Biochemist: One asparagine in a loop of this target sits against a cluster of nanobody phenylalanines. The target is a DUF2141 domain-containing protein from Sphingomonadales.

Its sequence is: MTITIAGLRNDKGVVQYCAAPRGSAFPDCEGTGVISGSVPISGQSATITLPRLANGEWAIAVFHDRNANGELDTFAGIPREGYGFSRNPGFRPRAPRFDEAVIELAGNANIDIRMRYLF

The starting nanobody is: QVQLQESGGGLVQAGDSLRLSCTTSGSISSIHFMGWFRQAPGEEREFGASIYSDGSTYYADSVKGRFTISRDNAKNTVYLQMNSLKAEDTAVYYCAANLRPFSFTSGTERYWGQGTQVTVSS

The two are predicted to dock like this:
């Protein structure tokens, strides 16, 4: 799976990511089978490559950690940093459900995620 | 819920190498972020290096090329190899861990070790 991140506000810090299988606590990215990490930013984009994902259903969450300290700040439960999800669901004053972001992986896939900044 | 213990600090001369260790008391395989931070006297704690659960790493510009972070999952241990040490690297070094990258309900939960002193004399 190759994920292209677009619409990053700047190149400071890193993009943190989570790939969560069905049955995980998405978007809280916790539990067995969750894959997480970070990638550098080039200009206003970043690329995540996950070549070893099992076939099946996955949901992807990404966050712009602009000071690279591993913390994702929130205000009233809303991310203060840029964020994005697979399938680019429209804004809601809640986290997306797994089914709103689900990608069915069969072999390789190319996923585009657009970053959202509310602050 | 996760306990972190640093070791390997000490007094060294400029140009020397030193290896720090951070041992976790909990499940390391599900930890999203492990990192090293440092705090010099009178300064704020600053980021040094990190390793994520997929093995990806990130370094602050001040240590890039001199420090290497690594992990041994079987030993529940993260290492910081510090080469070409400078007087400016004198600080208390802290290990940190985050269990997950994000939660809409609770934000990032971070755990800290007690710190280990590294002193680099010129």
């Amino acid at each position: 799976m190759t994920i292209t991140i677009a619409g990053l506000r700047n190149d400071k810090g890193v993009v943190q990511y989570c790939a969560a299988p069905r049955g995980s606590a998405f978007p809280d990215c916790e539990g067995t089978g969750v894959i997480s990490g970070s990638v550098p930013i080039s200009g206003q984009s970043a690329t995540i490559t996950l070549p070893r994902l099992a076939n099946g259903e996955w949901a992807i969450a990404v966050f712009h950690d602009r000071n690279a300290n591993g913390e994702l700040d929130t205000f009233a439960g809303i991310p203060r940093e840029g964020y994005g999800f697979s399938r680019n669901p429209g804004f809601r004053p809640r986290a997306p459900r797994f089914d709103e972001a689900v990608i069915e992986l069969a072999g390789n896939a190319n996923i585009d995620i657009r970053m959202r900044y509310l602050f | 819920q996760v306990q972190l213990q640093e070791s390997g600090g000490g007094l060294v001369q400029a140009g020397d190498s030193l290896r720090l260790s951070c041992t976790t008391s909990g499940s390391i395989s599900s930890i999203h972020f492990m990192g090293w931070f440092r705090q010099a006297p009178g300064e704020e704690r600053e980021f040094g290096a990190s390793i994520y659960s997929d093995g990806s790493t990130y370094y602050a510009d001040s240590v890039k090329g001199r420090f290497t972070i690594s992990r041994d999952n079987a030993k529940n241990t993260v290492y910081l190899q510090m080469n070409s040490l400078k007087a400016e690297d004198t600080a208390v070094y802290y290990c940190a861990a985050n269990l997950r990258p994000f939660s809409f309900t609770s934000g990032t939960e971070r755990y800290w070790g007690q710190g280990t002193q590294v002193t680099v004399s010129s």

How do they meet?

Structural biologist: All structures and binding effects here are computed estimates, untested by experiment. Numbering runs sequentially along each chain, not by an antibody scheme. That asparagine is the target's Asn69, touched by the nanobody's CDR1 Phe33 and framework Phe37 and Phe47. CDR2 lies along target strands carrying Gln16 and Ser38, while CDR3 reaches the target's hydrophobic Phe63, Leu72 and Pro79. Each round alters the parent, the best nanobody so far.

Biochemist: What do D54N and F102P do in the first round?

Structural biologist: Asp54 in CDR2 hydrogen-bonds to target Tyr17, and Phe102 in CDR3 rests against target Phe63 and Leu72. The variant outperforms the start in silico and becomes the parent. Asn54 meets target Gly37 and bonds to the Ser38 backbone, while Pro102 keeps the Leu72 contact. The amide can donate a hydrogen bond and proline may stiffen the loop, so either could contribute.

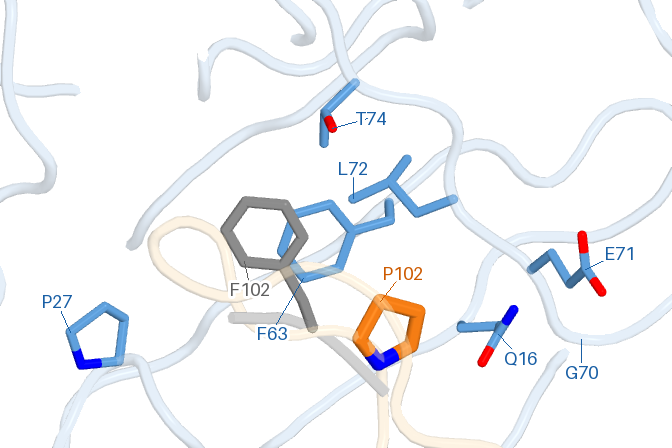
F102P near target Phe63 and Leu72, with the old side chain gray, the new one orange and target residues blue. The close-ups each come from a single predicted structure, whose polar contacts are dashed; some don't hold up in repeat predictions, and the text doesn't count them.

Biochemist: And S103N with T105S?

Structural biologist: Both original CDR3 residues hydrogen-bond to target Asp28. The pair is expected to help and is carried forward. Asn103 keeps that bond, whereas Ser105 has no lasting target contact. The contacts do not explain the gain.

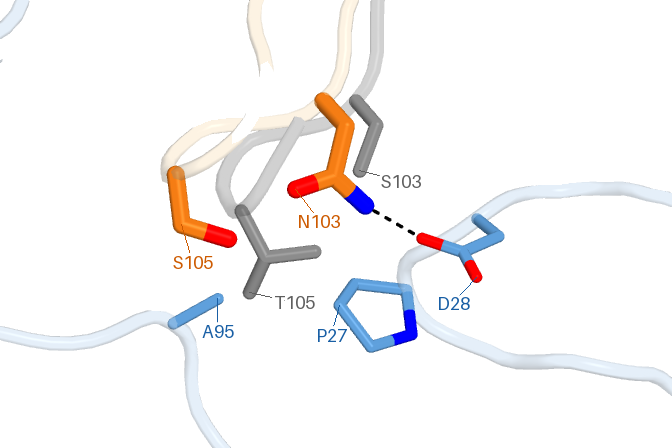
S103N and T105S with target Pro27, Asp28 and Ala95.

Biochemist: What about F33N and Y52L?

Structural biologist: Phe33 lies against target Asn69 and Gly70, and CDR2's Tyr52 covers target Gln16, Gly37 and Ser38. This is a far poorer predicted binder, so the parent stays. It has no reliable placement on the target. Flat rings may suit these glycine-containing surfaces, where backbone is accessible.

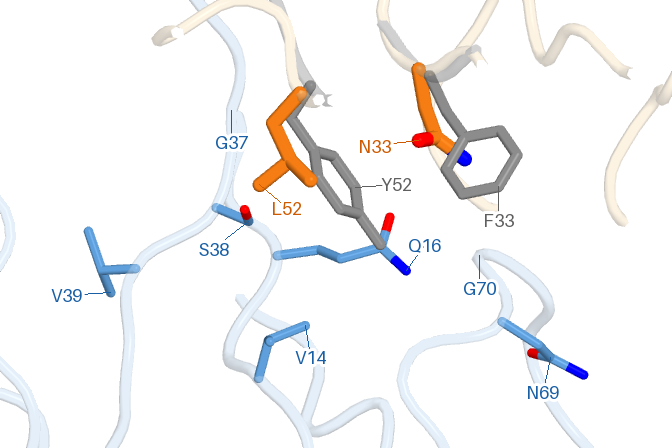
F33N and Y52L overlaid on the parent's pose, near target Gln16, Ser38 and Asn69.

Biochemist: How do H32Y and F104L fare?

Structural biologist: His32 in CDR1 hydrogen-bonds to target Gln16 and Ser36, and Phe104 in CDR3 touches target Pro79, Tyr83, Arg94 and Ala95. The variant is far inferior by the score and is dropped. Tyr32 keeps the Gln16 bond, but both it and nanobody Ser53 lack the bonds to Ser36. Leu104 retains Pro79 and shifts toward target Pro27 and Leu72. Either rearrangement might be costly.

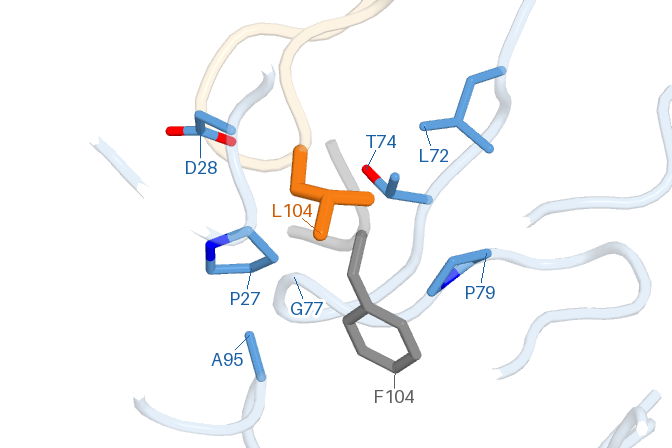
F104L among target Pro27, Leu72 and Pro79.

Biochemist: What happens with P101A and F104V?

Structural biologist: Pro101 in CDR3 touches target Cys29 and Ser36, and Phe104 occupies the patch around target Pro79. The result is a better predicted binder and the new parent. Ala101 keeps Cys29, Val104 contacts target Pro27, Phe63, Pro79, Phe85 and Ala95, and nanobody Pro102 gains Phe63. Compact, branched valine may seat the loop better than phenylalanine or leucine, although the accompanying substitutions confound that comparison.

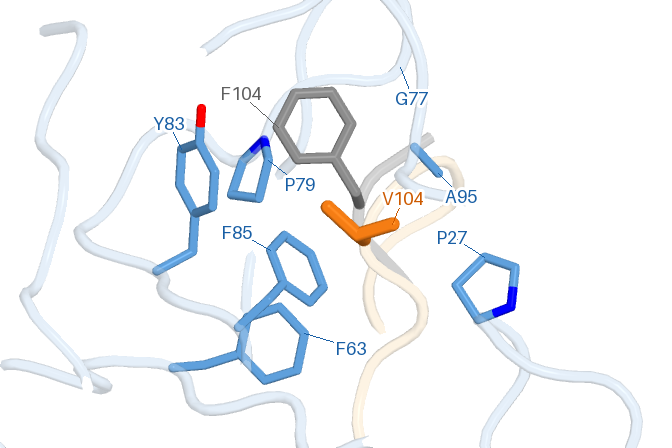
F104V among target Phe63, Pro79 and Phe85.

Biochemist: What of Y52L with N103D?

Structural biologist: Tyr52 spans target Gln16, Gly37 and Ser38, and Asn103 bonds to target Asp28. These substitutions are expected to hurt greatly and are discarded. No dependable pose emerges. Losing the ring could matter, as could placing a negative charge beside Asp28.

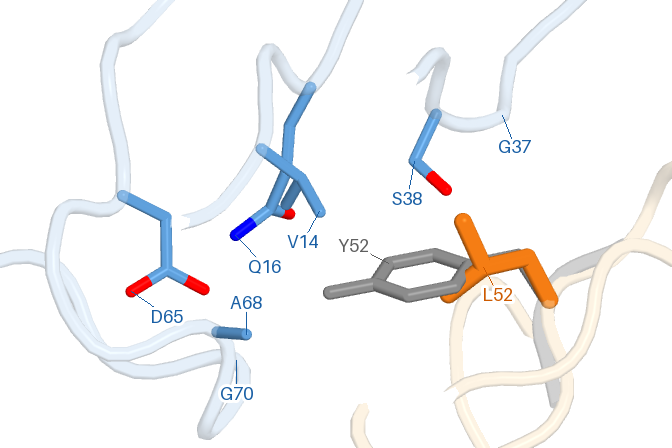
Y52L overlaid on the parent's pose, beside target Gln16, Gly37 and Ser38.

Biochemist: And F33G with N103K?

Structural biologist: Phe33 contacts target Asn69 and Gly70, while Asn103 partners target Asp28. The variant underperforms badly in silico, leaving the parent in place. Its binding geometry is uncertain. Lysine could in principle pair with Asp28, but glycine removes the whole side chain facing Asn69, which may outweigh any benefit.

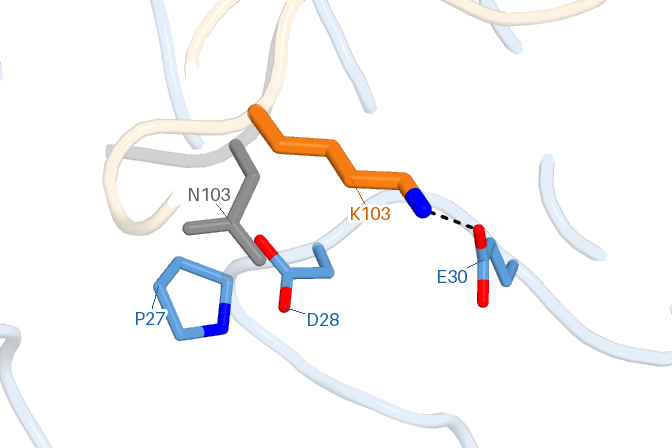
N103K near target Pro27, Asp28 and Glu30.

Biochemist: Where do N54S and R110Y lead?

Structural biologist: Asn54 bonds to target Tyr17 and the Ser38 backbone. Arg110 in CDR3 bonds to the target's Asn69 backbone and forms a salt bridge with Glu71. By the score, the parent remains far superior. The variant cannot be placed with confidence. Tyrosine cannot supply the charge, and serine may be too short to bridge the strands.

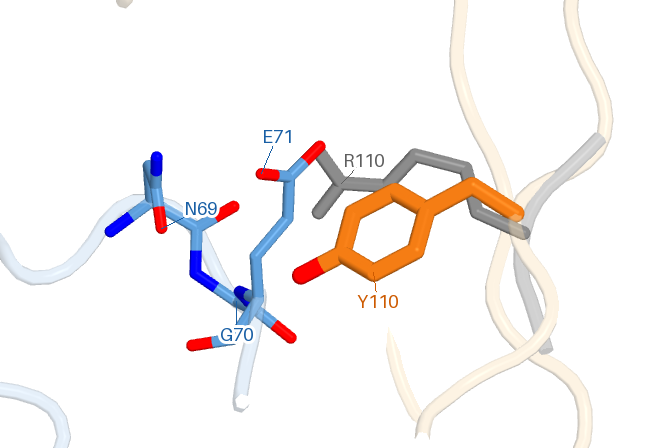
R110Y overlaid on the parent's pose, by target Asn69, Gly70 and Glu71.

Biochemist: How about Y52M and S106Y?

Structural biologist: Tyr52 sits over target Gln16, Gly37 and Ser38, while CDR3's Ser106 only grazes target Thr74. Predicted binding is much poorer, and neither is kept. The pose is unresolved. Every variant lacking Tyr52 fares this way, suggesting that the ring matters, though it is never replaced alone.

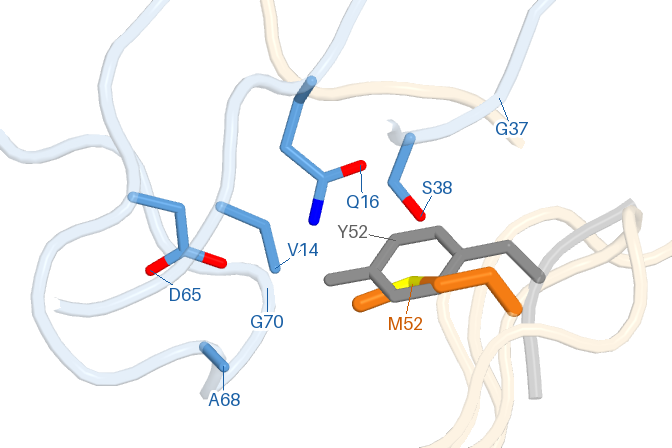
Y52M near target Val14, Gln16 and Ser38.

Biochemist: What comes of P102A and N103Y?

Structural biologist: Pro102 nestles against target Gln16, Phe63 and Leu72, and Asn103 bonds to target Asp28. The pair underperforms by a wide margin in silico and is set aside. Ala102 makes only glancing contact, while Tyr103 leaves Asp28 for target Tyr17, Cys18, Cys29, Ala61 and Phe63. That new packing apparently cannot make up for what is lost.

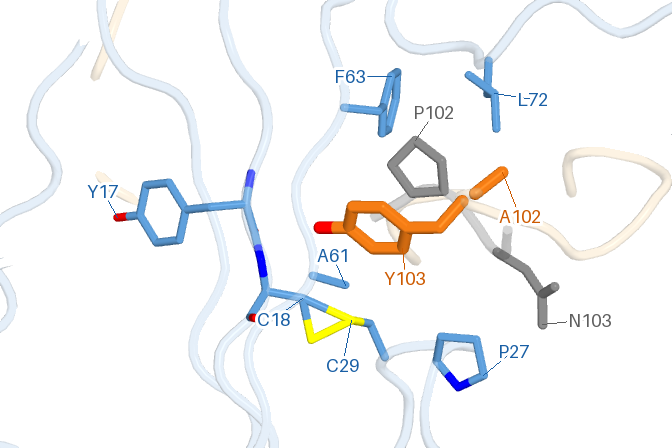
P102A and N103Y with target Cys18, Cys29, Phe63 and Leu72.

Biochemist: And S53A with G107D?

Structural biologist: Ser53 in CDR2 hydrogen-bonds to the side chain and backbone of target Ser36, and Gly107 in CDR3 brushes target Leu72 and Thr74. The variant is inferior by the score, so the parent stands. Asp107 gains a bond to Thr74, but Ala53 scarcely reaches Ser36, and nanobody Phe47 and Tyr58 lose target Asn69 and Ser38, respectively. The losses probably outweigh the gains.

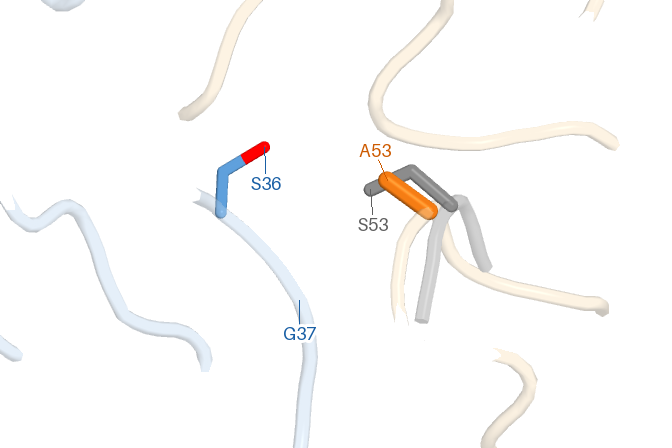
S53A beside target Ser36 and Gly37.

Biochemist: What if S53A comes with P102G?

Structural biologist: Ser53 holds target Ser36, and Pro102 meets target Gln16, Phe63 and Leu72. This combination is expected to hurt severely and is not retained. Both new residues only skim the target. Glycine plausibly costs packing and loop rigidity alike.

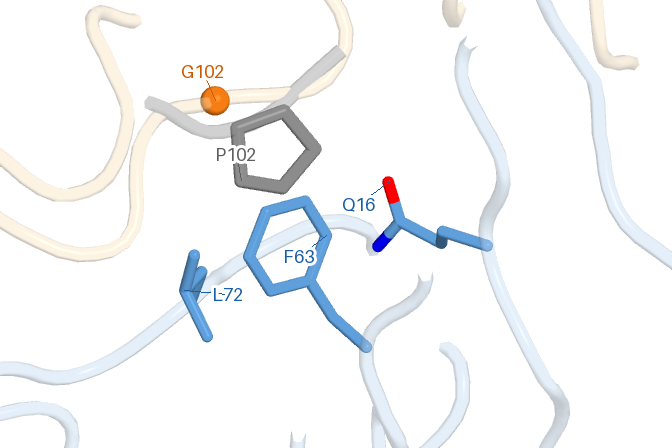
P102G with target Gln16, Phe63 and Leu72.

Biochemist: How do F33H and S53D compare with the parent?

Structural biologist: Phe33 leans on target Asn69 and Gly70, and Ser53 bonds to target Ser36. They give way to a far poorer predicted binder, which is dropped. Without a trustworthy pose, I can only suggest that histidine is too polar here or that aspartate's charge is poorly accommodated.

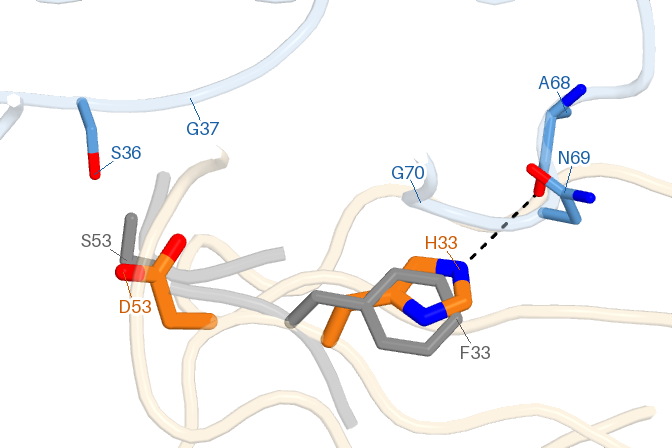
F33H and S53D near target Ser36, Asn69 and Gly70.

Biochemist: What about S56Q and S106D?

Structural biologist: Ser56 in CDR2 bonds to the target's Ser38 backbone, and Ser106 lightly touches target Thr74. In silico the parent greatly outperforms this variant and stays. No convincing arrangement is predicted. Glutamine may be too long for that backbone bond, though the added charge could also be responsible.

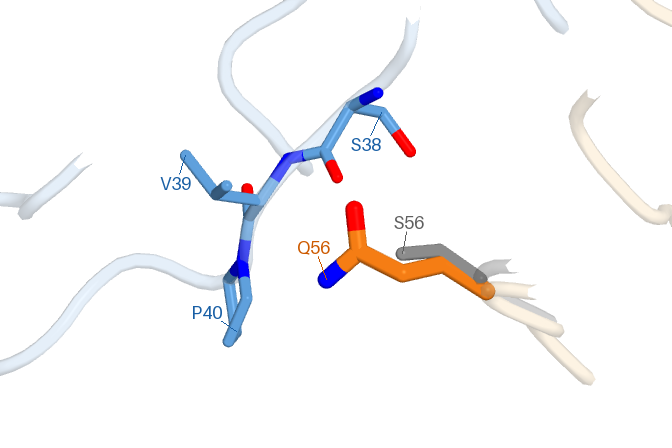
S56Q overlaid on the parent's pose, near target Ser38, Val39 and Pro40.

Biochemist: And N98T with R110S?

Structural biologist: Asn98 in CDR3 bonds to the target's Gly70 backbone, and Arg110 engages target Asn69 and Glu71. The pair is far inferior by the score and is rejected. Its position on the target is unclear. Both replacements probably have too little reach for that loop, and the salt bridge becomes impossible.

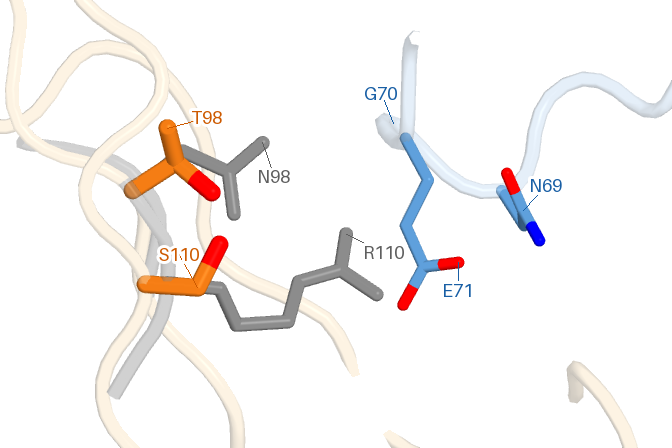
N98T and R110S overlaid on the parent's pose, by target Asn69, Gly70 and Glu71.

Biochemist: What do S53T and S56T do?

Structural biologist: Ser53 hydrogen-bonds to target Ser36, and Ser56 to the target's Ser38 backbone. Together the substitutions are expected to help, and both are kept. Thr56 preserves its bond, while Thr53 trades hydrogen bonding for packing against Ser36. Given the alanine variants, close contact at position 53 may matter more than the bonds themselves.

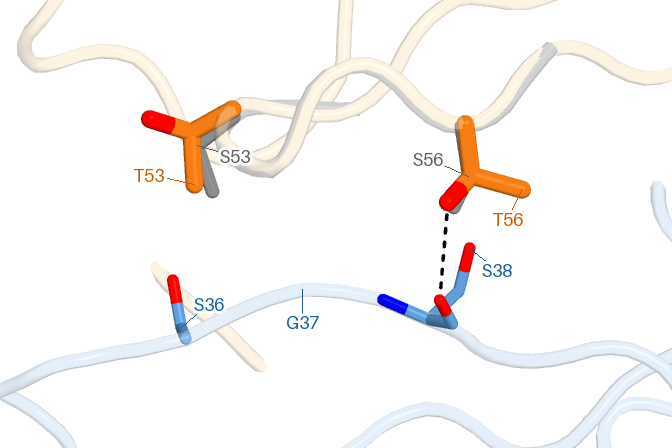
S53T and S56T along target Ser36, Gly37 and Ser38.

Biochemist: Which design is best overall?

Structural biologist: That one, a far better predicted binder than the start. It carries S53T, D54N, S56T, P101A, F102P, S103N, F104V and T105S.

Its sequence is: QVQLQESGGGLVQAGDSLRLSCTTSGSISSIHFMGWFRQAPGEEREFGASIYTNGTTYYADSVKGRFTISRDNAKNTVYLQMNSLKAEDTAVYYCAANLRAPNVSSGTERYWGQGTQVTVSS

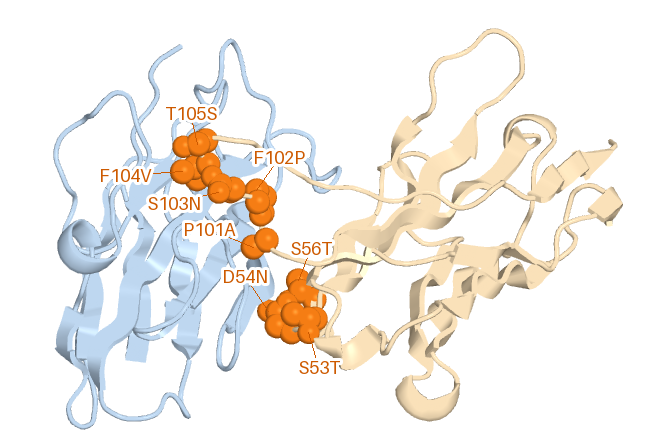
The final complex, with the target pale blue, the nanobody pale orange and side chains that differ from the start as orange spheres.

Biochemist: So what does this target want from a binder?

Structural biologist: Substitutions come in pairs here, so individual preferences are inferences. Around the target's Asn69 to Glu71 loop, the predictions favor the nanobody's aromatic Phe33, hydrogen-bonding Asn98 and positively charged Arg110. Along the target's Ser36 to Ser38 strand, they favor nanobody His32 and Tyr52 with small polar Thr53, Asn54 and Thr56. In CDR3, they favor compact nonpolar Ala101, Pro102 and Val104 against the target surface formed by Cys29, Phe63, Leu72 and Pro79, with neutral Asn103 bonding to target Asp28. They argue against replacing the nanobody's rings at 33 and 52, removing the charge at 110, trimming 53 or 102 until contact fades, and putting charge or bulk at 103.